# Mutations in a nanobody designed against a Rhodocytophaga TolC family protein

Target, a TolC family protein from Rhodocytophaga (possibly one domain of it): MPPSLKSFINSCLFLCLFIVQACTSDVEETQVLEAAQAYARQNSDIAVNIQAESILEDYARVKVTPKNPGEADEALMYLKKVKGRWEGISLGTGFSPEDYEKLGIPEKIR

Starting nanobody (VHH): DVQLQESGGGLVQAGGSLRLSCAASGSISSFKTVGWWRQAPGKEREFVARIIGPFLTNLADSVKGRFTISIDSAENTLALQMNRLKPEDTAVYYCFAKGSSEYWGQGTQVTVSS

Co-folded model of the target and the binder:
Amino acid sequence: MPPSLKSFINSCLFLCLFIVQACTSDVEETQVLEAAQAYARQNSDIAVNIQAESILEDYARVKVTPKNPGEADEALMYLKKVKGRWEGISLGTGFSPEDYEKLGIPEKIR
Amino acid sequence: DVQLQESGGGLVQAGGSLRLSCAASGSISSFKTVGWWRQAPGKEREFVARIIGPFLTNLADSVKGRFTISIDSAENTLALQMNRLKPEDTAVYYCFAKGSSEYWGQGTQVTVSS
Repeated sequence: MPPSLKSFINSCLFLCLFIVQACTSDVEETQVLEAAQAYARQNSDIAVNIQAESILEDYARVKVTPKNPGEADEALMYLKKVKGRWEGISLGTGFSPEDYEKLGIPEKIR
Repeated sequence: DVQLQESGGGLVQAGGSLRLSCAASGSISSFKTVGWWRQAPGKEREFVARIIGPFLTNLADSVKGRFTISIDSAENTLALQMNRLKPEDTAVYYCFAKGSSEYWGQGTQVTVSS
């Protein structure tokens, strides 16, 4: 096993390559990914890759792609931090300006 | 006992846009599948878009690049954004949800004039 011992954190560290941040950034991304998986796990047998694309203030965007191409189209999931916990608030293949405004999504992560 | 109600249908010229919404009496994100089907006069009901849930999506080839599907968990609604509409998109559009049972809305008419 490599020195980074905690395999559960490796994907979060990999995703942080685009954001040079302290250890608190790694924790936030891990919490976002855990919430995205919880939002997803209830009803799916299909294997996916989940990638945190942006975390800004109390909002996050996650990309969901099928591991086997052709099983589904890729989707975006938005999450919001509510009372210290990340919760999925929307999933779709695309969002209108009206959707973004209604959900409160910051322009930088649209 | 889940009730689904579509809204947003109407008449629009080719090239235009419409947004359909489906409100549900139960939690829409708890279903295994939610989506949209349509039926044109004299044709069988056909698949348009679905979210297999809650994170996989499918769009029919005929609507890819023109339609998008999304869920708003707080509002408990399913949406279909239809852009660059064509006369062949004219149909009654049905919201559906599947868990242990299947539920269908009453449908909303979309008419695209040339």

The site on the target includes a helix bearing Y39, A40 and Q42, hydrophobic residues such as I46, V48, V64 and M77, an acidic loop at E71–D73, and a strand at G88–G92 that continues into a loop at T93. Numbering is sequential along each chain and follows no antibody scheme.

All structures and binding effects described here are computed, not measured. Each candidate is made from the best design so far, the incumbent, and compared with it. The first incumbent is the starting nanobody, which the calculation cannot place reliably on the target.

(1) The mutation P54→G, in the binder's CDR2, ranks better. The nanobody now takes a defined pose, with G54 lightly touching target Y39, A40, M77 and L91. Because these contacts are slight, the benefit probably comes from the backbone: glycine allows conformations that proline forbids, which may let its neighbors settle against the target. This candidate becomes the incumbent.

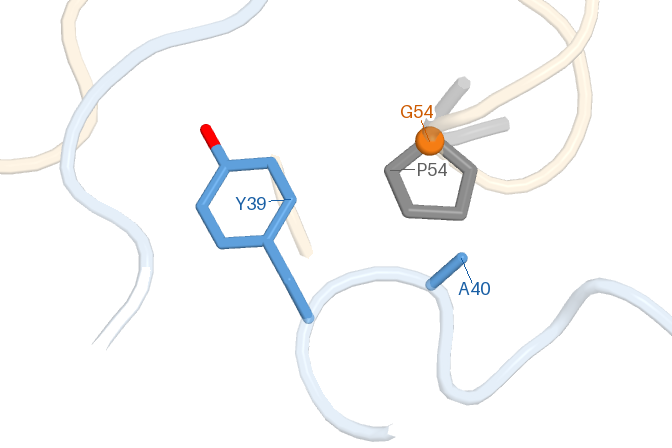
P54→G near target Y39 and A40, with the old side chain in gray, the new one in orange and target residues in blue. Dashes in these pictures mark polar contacts in a single prediction; some don't hold up in repeat predictions, and the text doesn't count them.

(2) With L56→H, N58→E and L59→Y in CDR2, predicted binding is much weaker. In the incumbent, L56 rests against target I46 and A72, N58 hydrogen-bonds to the backbone of target E71, and L59 lies against target D73 and T93 while bonding to D73 through its own backbone. The candidate has no reliable pose. A glutamate beside the acidic loop could be repelled, but the three effects cannot be separated here.

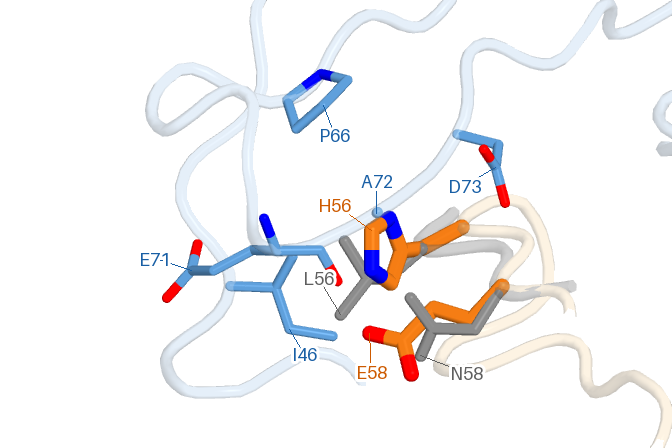
L56→H and N58→E, overlaid on the earlier pose, with target I46, P66 and E71–D73.

(3) L59→Y alone is strongly disfavored by the calculation. This single change is enough to lose the defined pose. Tyrosine could in principle keep the backbone hydrogen bond to target D73, so the likelier problem is that its ring fits poorly where leucine meets target D73 and T93.

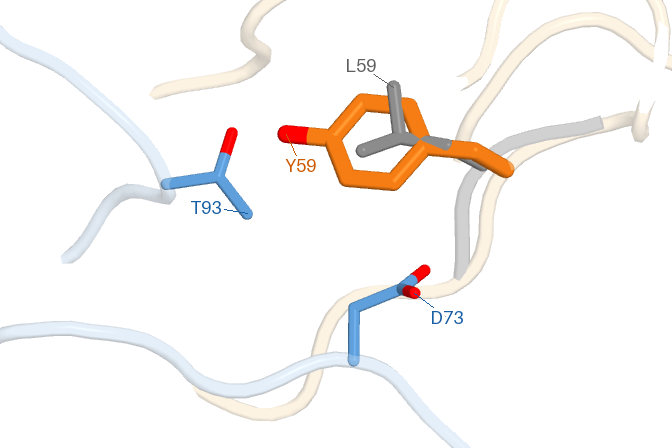
L59→Y, overlaid on the earlier pose, with target D73 and T93.

(4) The CDR2 combination F55→H, L56→W and T57→H ranks worse. In the incumbent, F55 sits in a largely hydrophobic patch that includes target A40, V48, I50, V64 and M77, while T57 hydrogen-bonds to the backbone of target D73. The candidate adopts a different pose, in which H55 and H57 bond through their backbones to target T93. W56 lies against target V64, A72, A75, L91 and G92 and bonds to the D73 backbone. These new contacts apparently do not make up for the old arrangement.

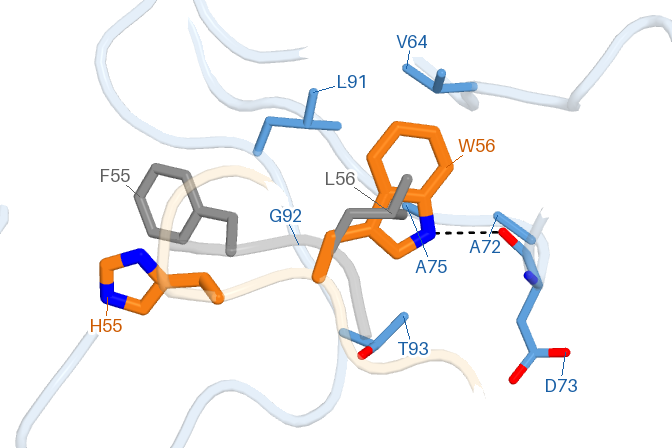
F55→H and L56→W, with the earlier binder overlaid on the new pose, near target V64, A72, D73, L91 and T93.

(5) Predicted affinity decreases with G53→R and L59→A, both in CDR2. G53 grazes target A40, Q42, N43 and I46 in the incumbent, and the candidate cannot be placed with confidence. Arginine may crowd that space, and alanine would offer target D73 and T93 less surface than leucine does. Either could be responsible.

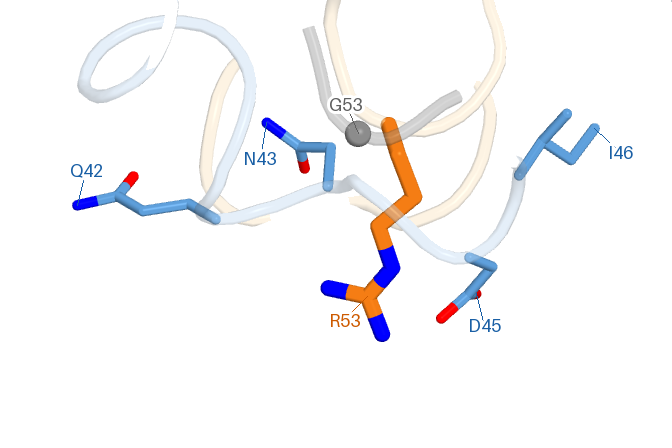
G53→R with target Q42, N43, D45 and I46.

(6) Pairing the reversion G54→P with N58→I ranks far worse, and no dependable pose remains. Proline restores the backbone restriction of the starting design, while the isoleucine side chain cannot make asparagine's hydrogen bond to the backbone of target E71. This candidate does not distinguish the two explanations.

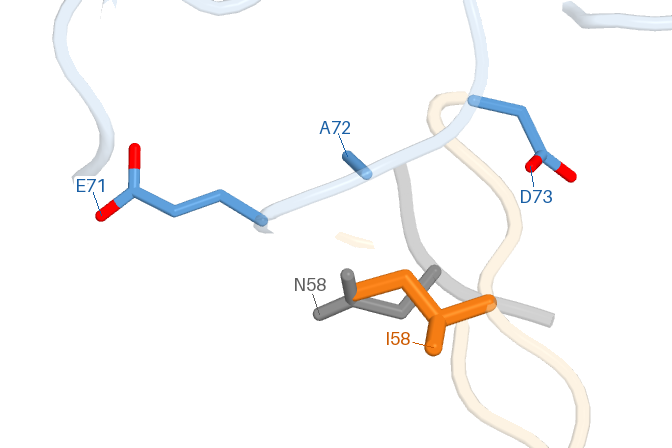
N58→I with target E71, A72 and D73.

(7) L59→N is predicted to be highly damaging. The leucine contacts with target D73 and T93 give way to an uncertain placement of the whole binder. Asparagine is close to leucine in size but polar, which suggests that nonpolar character matters here as well as fit.

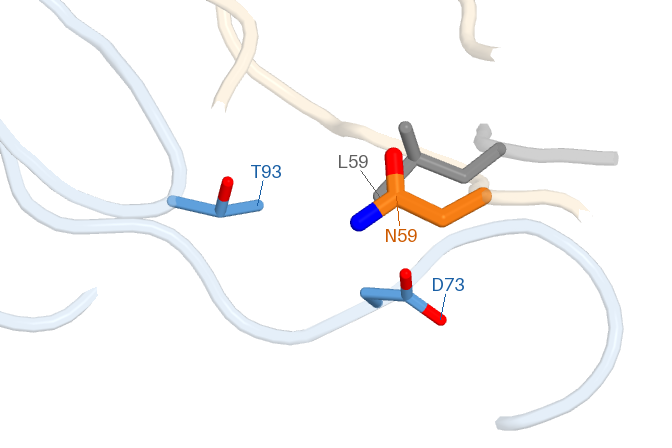
L59→N with target D73 and T93.

(8) With L59→D, predicted affinity decreases sharply, and the pose is again unresolved. Aspartate removes the nonpolar surface and would bring a negative charge next to target D73. Repulsion may contribute, but neutral tyrosine and asparagine also fare badly, so loss of the leucine fit is the more general inference.

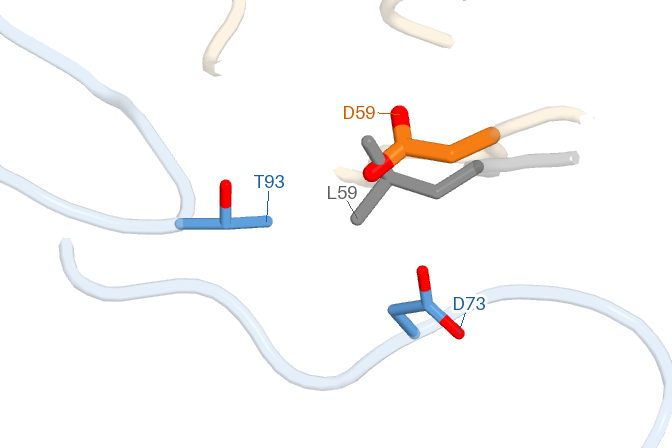
L59→D with target D73 and T93.

(9) With S29→N in CDR1 and F55→V in CDR2, predicted binding is much stronger. S29 has no persistent target contact, whereas N29 brushes target Y39. V55 keeps phenylalanine's contacts with target A40 and V48, adds I46, and gives up others, including V64 and M77. A compact hydrophobic side chain may let the loop seat better despite its shorter reach, although neither mutation is tested alone. Both are carried forward in the new incumbent.

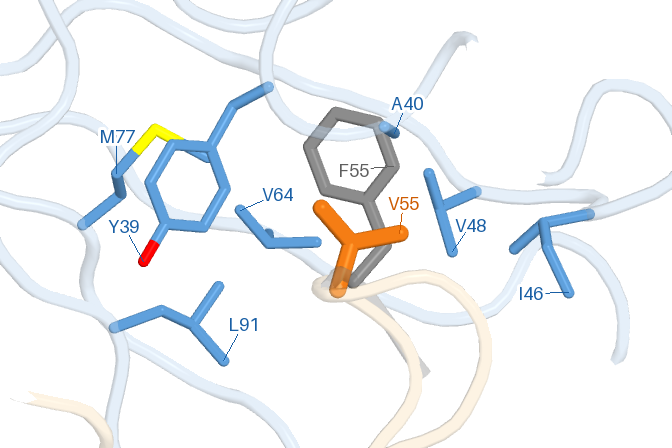
F55→V with target A40, I46, V48, V64, M77 and L91.

(10) G54→P, now on its own, ranks far worse. Glycine only skims target Y39 and L91, whereas proline presses against Y39, A40 and N43 in a pose that remains defined. Closer contact is therefore no guarantee of improvement. As with candidate 1, the loop appears to need glycine's small size or backbone freedom.

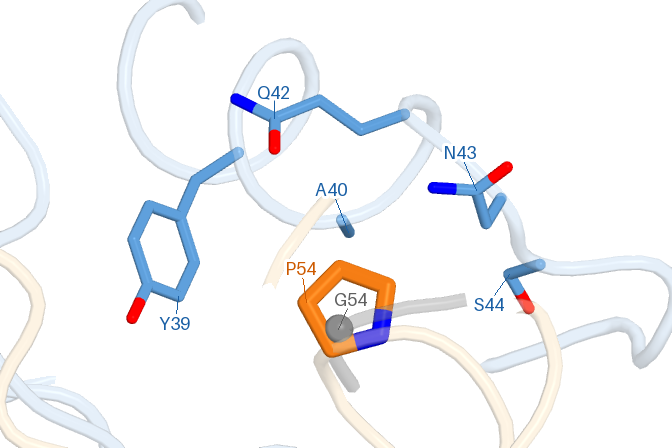
G54→P with target Y39, A40, Q42, N43 and S44.

(11) The calculation strongly disfavors L56→D in CDR2. Leucine rests on target A72, and with aspartate no reliable pose is found. The mutation trades a nonpolar contact for a carboxylate that is costly to bury and would lie near target E71 and D73, which plausibly explains the loss.

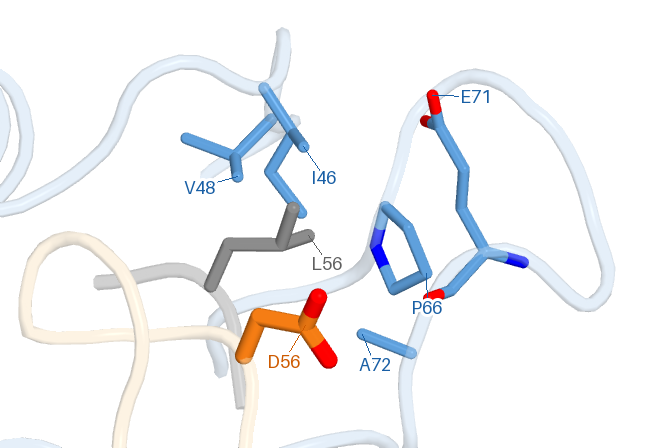
L56→D with target I46, V48, P66, E71 and A72.

(12) Together, N29→G, G54→D and V55→F make predicted binding much weaker. G29 loses the light contact with target Y39, and D54 now lies against that ring. F55 reaches target A40, V64, M77 and L91 but lacks valine's contacts with I46 and V48. The result fits a preference for glycine at 54 and valine at 55, without isolating either.

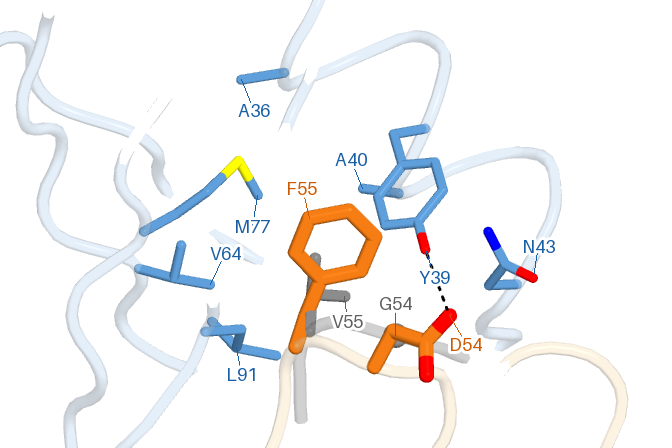
V55→F and G54→D with target Y39, A40, V64, M77 and L91.

(13) S30→L in CDR1 is predicted to be severely damaging. S30 has no lasting contact with the target, yet the leucine candidate cannot be placed reliably. The contacts do not explain this result, though an effect on the shape of CDR1 is possible.

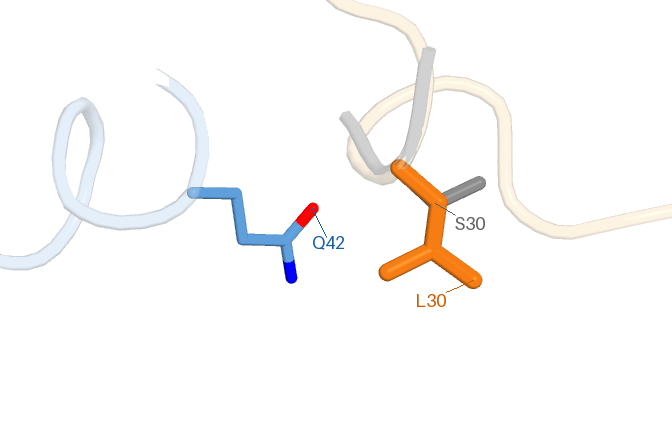
S30→L, overlaid on the earlier pose, with target Q42.

(14) The candidate carrying V55→Y and L59→K ranks far worse and has no well-defined pose. Tyrosine would put a large ring and a hydroxyl where valine meets target A40, I46 and V48. Lysine might be expected to pair with target D73, but any such attraction does not rescue this candidate. The result agrees with the earlier replacements of L59, although either mutation may contribute.

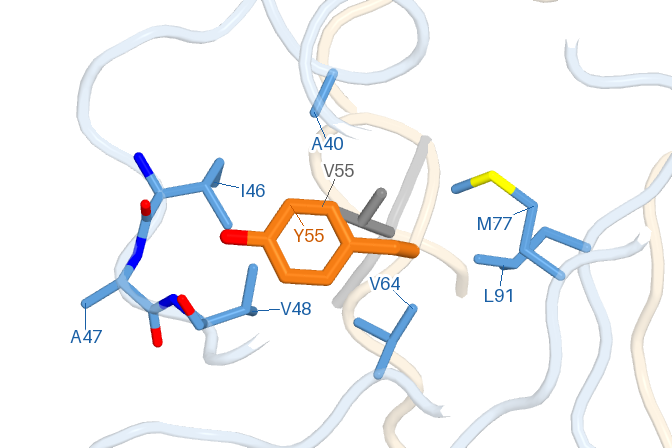
V55→Y, overlaid on the earlier pose, with target A40, I46, V48, V64, M77 and L91.

(15) N29→H in CDR1 with I51→E in CDR2 greatly decreases predicted affinity. H29 makes fuller contact with target Y39, but E51 retains only a trace of isoleucine's packing against target L91. Elsewhere, binder S70 gains contact with target F95, while V55 loses target I46 and T57 loses its side-chain hydrogen bond to the backbone of target D73. A charge beside hydrophobic L91 may unsettle CDR2, though a cost from histidine cannot be excluded.

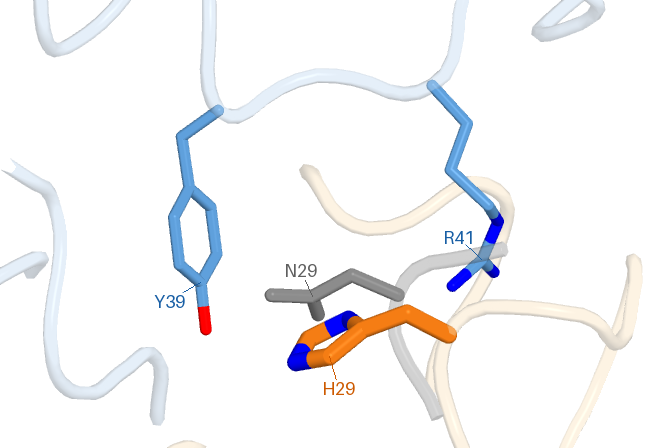
N29→H with target Y39 and R41.

(16) N29→T in CDR1 with T57→V and N58→T in CDR2 is favored by the calculation. T29 lightly touches target Y39 and Q42. V57, similar to threonine in shape, keeps the backbone-to-backbone hydrogen bond with target D73 and the contact with target T93, but loses the side-chain bond. T58 exchanges the bond to target E71 for glancing contact with E71–D73. Those side-chain hydrogen bonds thus appear dispensable, although the contacts do not show why the candidate gains. All three mutations pass into the new incumbent.

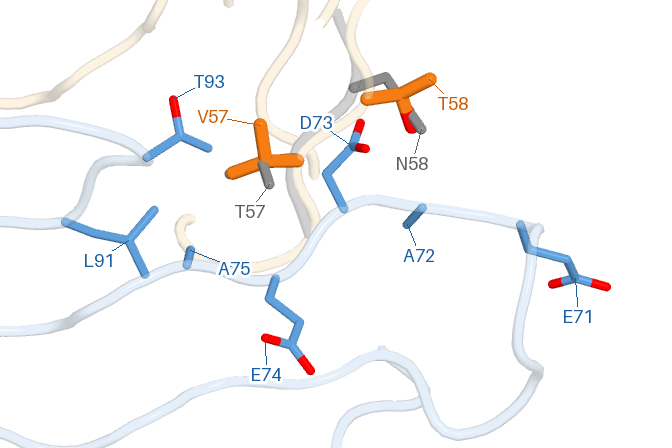
T57→V and N58→T with target E71–A75, L91 and T93.

(17) T29→N is predicted to be tolerated, ranking about the same. In place of threonine's light contacts with target Y39 and Q42, asparagine lies against target R41 and hydrogen-bonds to it through both backbone and side chain, with no clear net benefit. Because this undoes one mutation of candidate 16 without an evident cost, that candidate's gain probably comes from position 57, position 58 or both. The incumbent keeps T29.

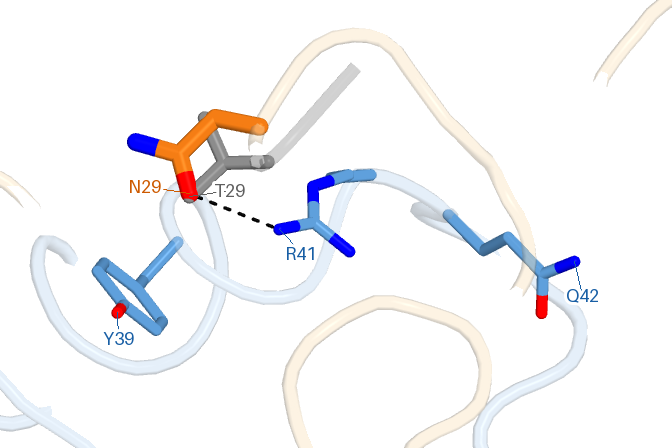
T29→N with target Y39, R41 and Q42.

The best design overall is candidate 16, which ranks far better than the start and has a confidently predicted interface. It differs from the start by S29→T, P54→G, F55→V, T57→V and N58→T.

Final nanobody: DVQLQESGGGLVQAGGSLRLSCAASGSITSFKTVGWWRQAPGKEREFVARIIGGVLVTLADSVKGRFTISIDSAENTLALQMNRLKPEDTAVYYCFAKGSSEYWGQGTQVTVSS

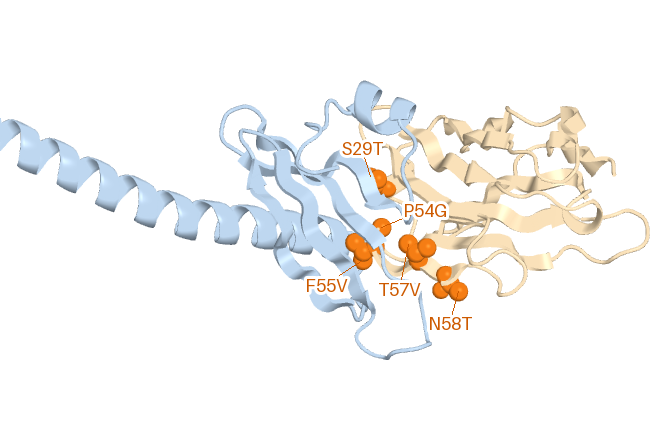
The whole final complex, with the target in pale blue, the binder in pale orange and side chains that differ from the start as orange spheres.

Against this target, the predictions favor a nonpolar CDR2 supported by backbone hydrogen bonds. Binder I51 covers target L91, V55 meets target A40, I46, V48 and L91, and L56 meets target V48 and A72. The backbones of V57 and L59 bond to target D73. Single mutations give the clearest support to glycine over proline at 54, leucine over aspartate at 56, and leucine over aromatic, polar or acidic residues at 59. Support for isoleucine at 51, compact valines at 55 and 57, and threonine at 58 comes only from combined changes. Position 29 accepts either threonine or asparagine.

The framework carries the rest of the modelled interface, although no mutation tests it. Binder I69, I71 and S73 pair backbone to backbone with target T93, L91 and I89, respectively. Binder T68 rests on target T93 and G94, and S73 also hydrogen-bonds to target Y39. The positive charges of binder R19 and K64 form salt bridges with target D99 and D73, respectively. The predictions favor keeping this arrangement and avoiding proline at 54, acidic substitutions along the contacting face of CDR2, leucine in place of S30 and, more tentatively, aromatic rings at 55.